Residue replacements in a nanobody directed at a thioredoxin-type protein

The site on this target, a thiol-disulfide isomerase or thioredoxin, poses a mixed chemical problem. Aromatic and aliphatic side chains lie among charged residues and exposed backbone groups, mostly in loops, so a binder must cover nonpolar surface while supplying partners for the polar groups beside it. All structures and binding outcomes described here are computed predictions, not measurements.

Target sequence: MRGYDRRTFLTATGAAVTALSGCTQLPGSRDGPGASGDGDAGTGDGAQTLDTLDVGGSPGETMAVVPDGTVTLLDFFATYCAPCKPQMAELREVRSAFPDVHMLSITWERDAATVRSFWREYDGTWPVAMDPEVETGPVYDVRALPTMLVVDADGAETWRHKGLAAAATIETELEAARQ

Starting nanobody (VHH) sequence: QVQLQESGGGLVQAGGSLRLSCAASGRNSIFFTMGWYRQAPGKEREFVATIGLFGRADYADSVKGRFTISRDNAKNTVYLQMNSLKPEDTAVYYCAAGQPESVDEPVRNEEDYEYWGQGTQVTVSS

Residues are numbered sequentially along each chain, not by an antibody scheme. In the starting model, CDR1 of the binder meets target Tyr80, Trp108, Arg110, Asp111 and Leu145. CDR2 covers a nonpolar patch around target Trp108 and Val134, and CDR3 reaches target Arg143. Each design is made from and compared with the reference, meaning the best design so far.

1. Val103Glu, in CDR3, is predicted to diminish binding greatly. In the reference, binder Val103 rests against target Arg143, and their backbones share a hydrogen bond. The variant cannot be placed reliably on the target. Glutamate might seem a natural partner for arginine, but the result suggests that a compact nonpolar side chain suits this position better.

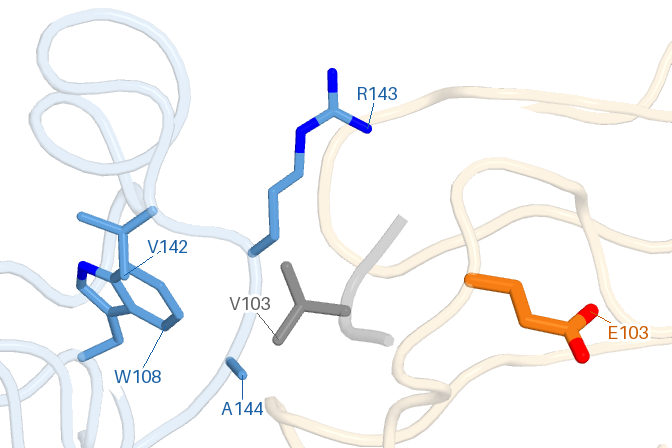
Val103Glu laid onto the reference pose, with the old side chain gray, the new one orange, and target Trp108, Val142, Arg143 and Ala144 blue. Only one of the repeated predictions is pictured each time, with dashes for its possible hydrogen bonds; the text goes by what most predictions agree on, which may be fewer bonds.

2. Asp104Ser, also in CDR3, is computed to be unfavorable. Binder Asp104 only grazes target Arg143, and the serine variant has no dependable pose, so the contacts do not explain the loss. The starting nanobody remains the reference.

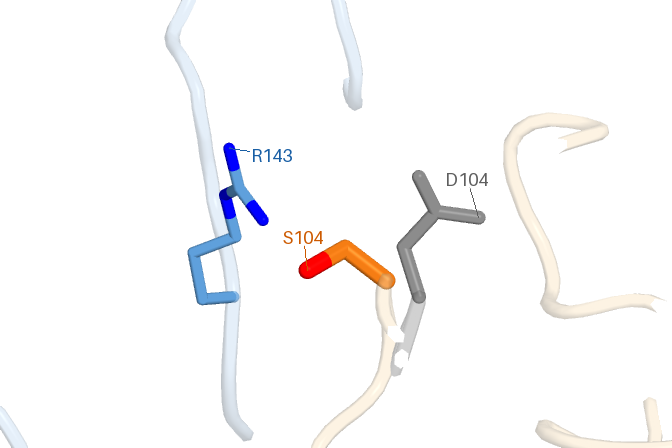
Asp104Ser laid onto the reference pose beside target Arg143.

3. With Asn28Ser + Val103Ala, in CDR1 and CDR3, predicted binding is weaker. Binder Asn28 hydrogen-bonds to the backbone of target Arg110 and lies against Asp111, while binder Val103 contacts target Arg143. Shorter side chains may fail to reach these partners, but the new pose is uncertain and the two effects cannot be separated. Neither replacement is kept.

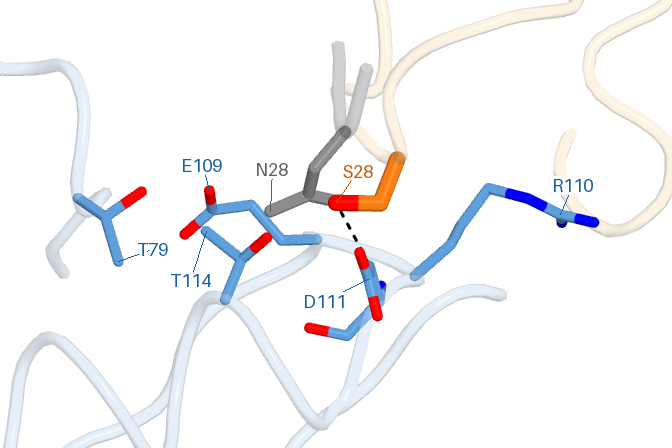
Asn28Ser with target Thr79, Glu109, Arg110, Asp111 and Thr114.

4. Ser29Thr, in CDR1, is predicted to boost binding, and this design becomes the reference. Either residue hydrogen-bonds to target Arg110 through its own backbone, so the contact is unchanged. The branched side chain of threonine restricts backbone motion and may help to steady the loop.

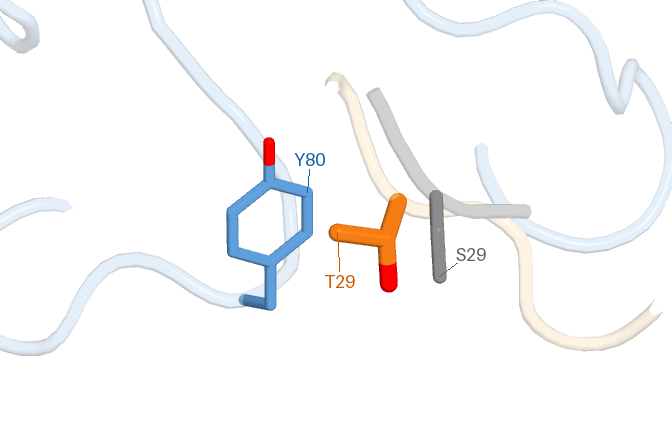
Ser29Thr beside target Tyr80.

5. With Gln99His, in CDR3, the modelled interaction gets much weaker. In the current reference, binder Gln99 hydrogen-bonds to target Tyr80, whereas the variant has no well-defined placement. A rigid imidazole ring possibly cannot present a polar atom where the flexible amide does. Glutamine stays.

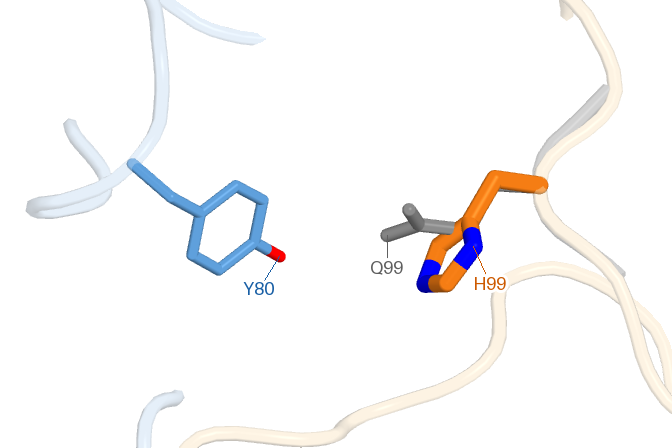
Gln99His overlaid on the reference pose near target Tyr80.

6. Val103Trp is computed to be strongly unfavorable and is discarded. The close CDR3 contact with target Arg143 gives way to an uncertain pose. The large indole probably crowds a spot where the two backbones must approach each other, which implies that nonpolar character alone is not enough.

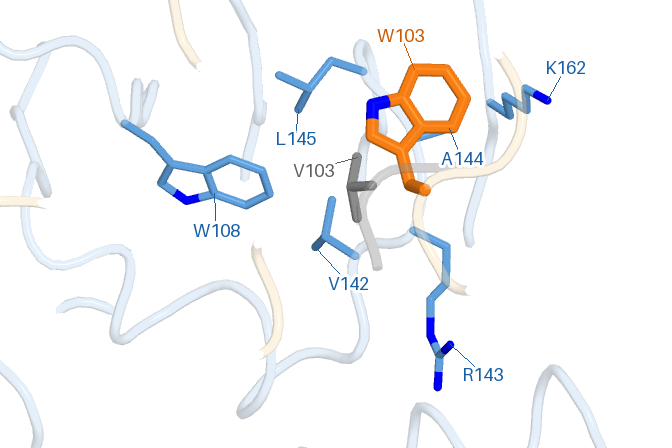
Val103Trp laid onto the reference pose among target Trp108, Val142, Arg143, Ala144, Leu145 and Lys162.

7. For Leu53Asp, in CDR2, predicted binding is far weaker. Binder Leu53 sits against target Trp108 and Val134, and no reliable arrangement emerges with aspartate. A carboxylate on this nonpolar patch would likely shed water without gaining a compensating partner. Leucine is retained.

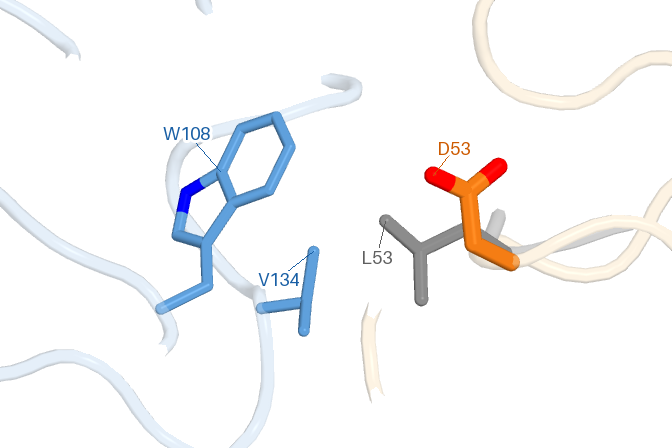
Leu53Asp overlaid on the reference pose with target Trp108 and Val134.

8. Asn28His, in CDR1, is predicted to diminish binding. In the reference, binder Asn28 lies against target Glu109 and Asp111 and hydrogen-bonds to Glu109 and the Arg110 backbone. Histidine instead leans on target Thr114. Binder Thr29 also loses its backbone hydrogen bond to target Arg110, although Ala74 in the binder framework gains one. The small amide appears to support a polar network that the ring cannot, and the reference stands.

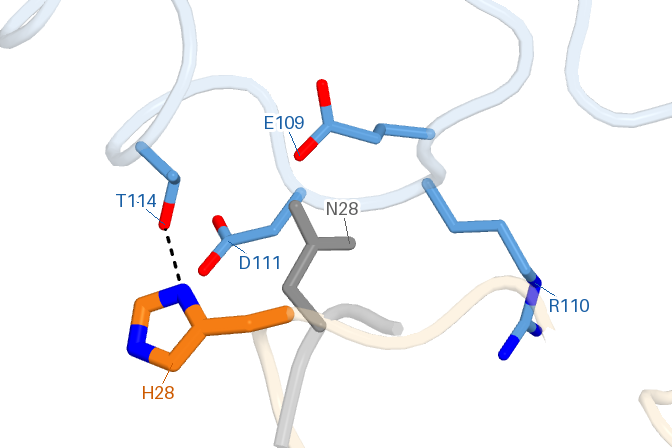
Asn28His with target Glu109, Arg110, Asp111 and Thr114.

9. Arg27Thr, in CDR1, is computed to be favorable and is carried forward. Binder Arg27 makes only marginal contact with target Arg110, whereas Thr27 forms a backbone hydrogen bond to it in a shifted pose. Removing a long, positive side chain may let the loop settle closer to the target's arginine.

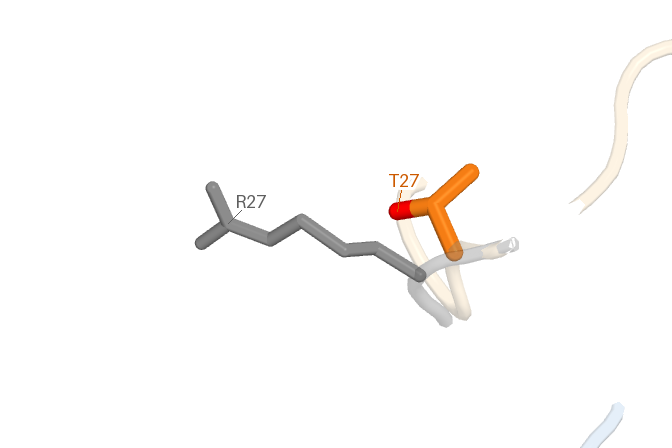
Arg27Thr, with no target residue near enough to be drawn.

10. With Val103Pro, the modelled interaction gets far weaker, and valine is kept. The variant has no trustworthy pose. Proline lacks an amide hydrogen and constrains the chain, and either property could disrupt the backbone pairing between CDR3 and target Arg143.

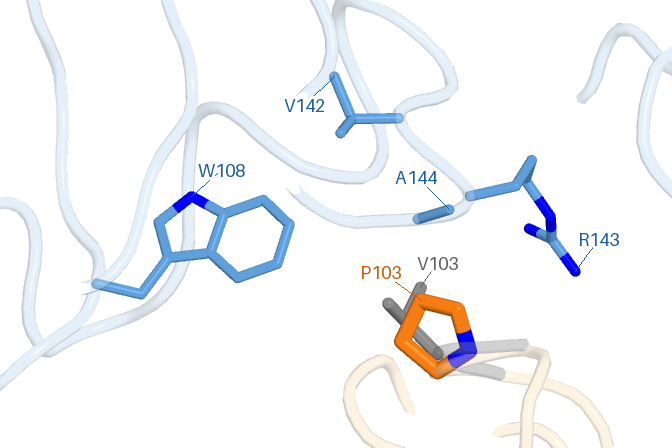
Val103Pro laid onto the reference pose with target Trp108, Val142, Arg143 and Ala144.

11. Asn28Val + Leu53Tyr, in CDR1 and CDR2, is predicted to diminish binding sharply. The nanobody adopts a different pose. Binder Asn28 hydrogen-bonds to target Glu109 and the backbones of Arg110 and Asp111, but Val28 merely brushes target Ala144 and Leu145. Binder Tyr53 keeps leucine's contact with target Trp108, loses Val134 and hydrogen-bonds to Tyr80. Either replacement could drive the loss, and neither is kept.

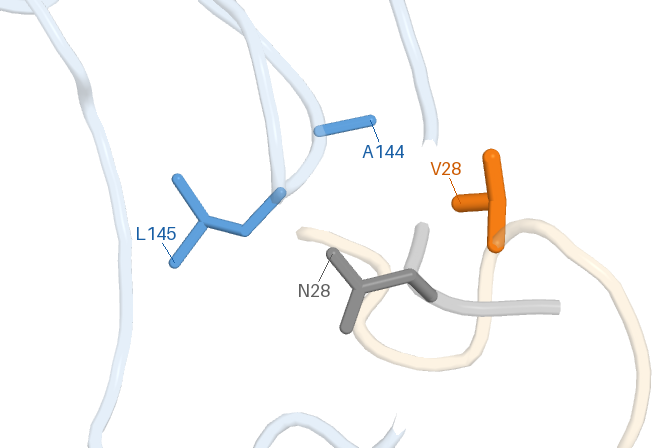
Asn28Val, with the reference binder laid onto the new pose near target Ala144 and Leu145.

12. For Phe54Trp, in CDR2, predicted binding is weaker, leaving the reference unchanged. Binder Phe54 nestles among target Trp108, Val134, Gly137, Pro138 and Val142. As the pose shifts, tryptophan keeps the last three but exchanges Trp108 and Val134 for Asp141 and Arg143. The larger ring seems to fit the nonpolar patch less well, ending up toward its charged edge.

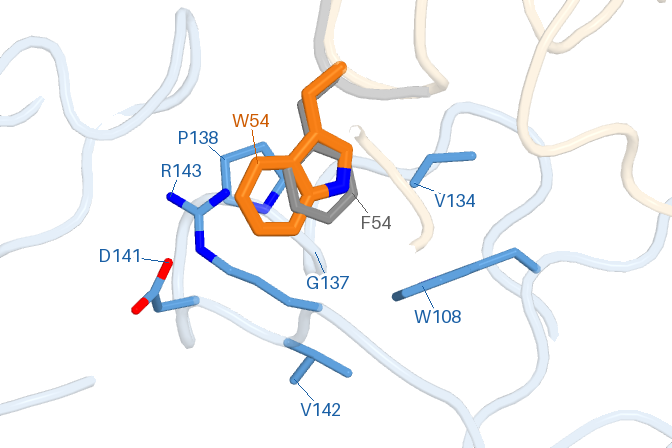
Phe54Trp among target Trp108, Val134, Gly137, Pro138, Asp141, Val142 and Arg143.

13. Leu53Tyr alone is computed to be highly unfavorable and is not adopted. Where leucine fits against target Trp108 and Val134, the tyrosine variant cannot be positioned with confidence. Together with design 7, this suggests a need for a moderately sized aliphatic side chain. It also shows that this replacement could suffice for the loss in design 11.

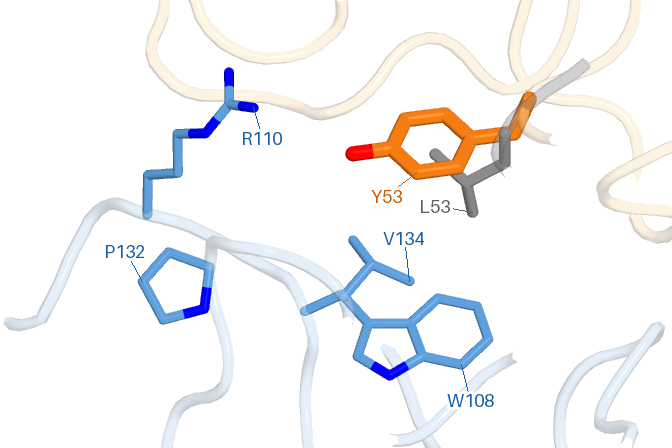
Leu53Tyr with target Trp108, Arg110, Pro132 and Val134.

14. With Phe54Tyr, in CDR2, the modelled interaction gets stronger, giving a new reference. The pose shifts, yet tyrosine preserves the packing of phenylalanine, including that against target Trp108 and Val134. It also adds hydrogen bonds to the backbones of target Gly137 and Val142. The gain plausibly comes from keeping a ring of the same size while adding a hydroxyl that can satisfy nearby backbone groups.

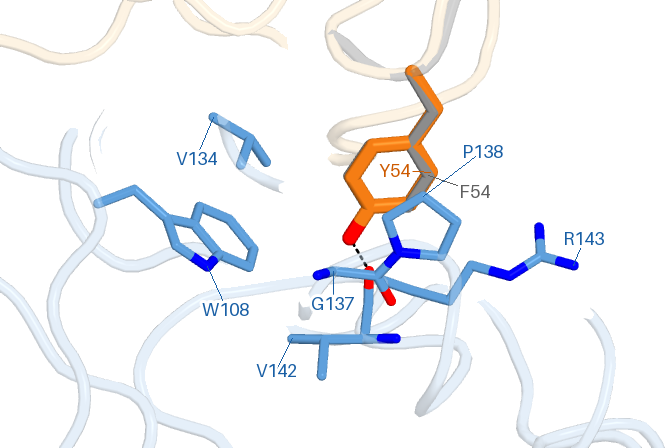
Phe54Tyr, with the earlier binder laid onto the new pose among target Trp108, Val134, Gly137, Pro138, Val142 and Arg143.

15. Arg56Ser + Ser102Glu, in CDR2 and CDR3, is predicted to boost binding, and both replacements are kept. The pose shifts, but the local contacts offer no explanation: binder position 56 has no persistent partner before or after, and position 102 only skims target Arg143 in both designs. A more negative binder surface may suit that arginine, which lies near binder Arg56 in the starting model. Neither replacement can be credited alone.

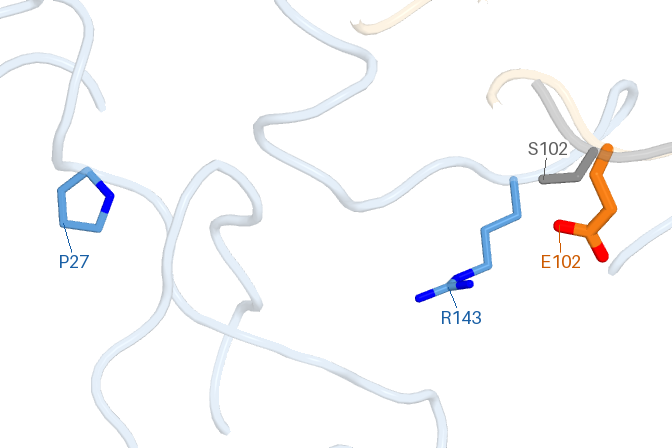
Ser102Glu with target Pro27 and Arg143.

Design 15 is the best overall. It carries Arg27Thr + Ser29Thr + Phe54Tyr + Arg56Ser + Ser102Glu, its interface is modelled with confidence, and its predicted binding is far stronger than that of the starting nanobody.

Final sequence: QVQLQESGGGLVQAGGSLRLSCAASGTNTIFFTMGWYRQAPGKEREFVATIGLYGSADYADSVKGRFTISRDNAKNTVYLQMNSLKPEDTAVYYCAAGQPEEVDEPVRNEEDYEYWGQGTQVTVSS

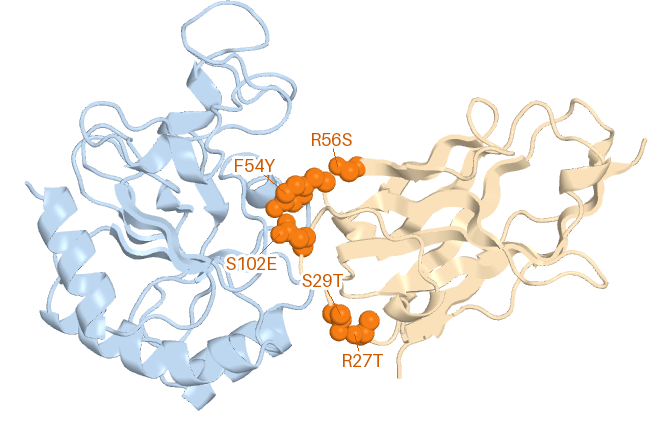
The final complex, with the target pale blue, the binder pale orange and the side chains that differ from the start as orange spheres.

Against this target, the predictions favor a closely fitted nonpolar contact bordered by hydrogen bonds, many involving backbone. In CDR2, they favor aliphatic Leu53 on target Trp108 and Val134, and a single aromatic ring at binder position 54, preferably tyrosine, which also bonds to the target backbone. In CDR1, they favor the small amide of Asn28, flanked by threonines, along target Glu109 to Asp111. In CDR3, they favor the amide of Gln99 at target Tyr80 and compact, branched Val103 at target Arg143, with Ser56 and Glu102 helpful as a pair elsewhere in the binder. The final model also has binder Ile30 on target Trp108, binder Phe32 on target Leu145 and a salt bridge from binder Glu101 to target Lys162, although no replacement tests these.

The predictions disfavor aspartate or tyrosine at binder position 53, tryptophan at 54, histidine at 28 or 99, serine at 104, and glutamate, tryptophan or proline at 103.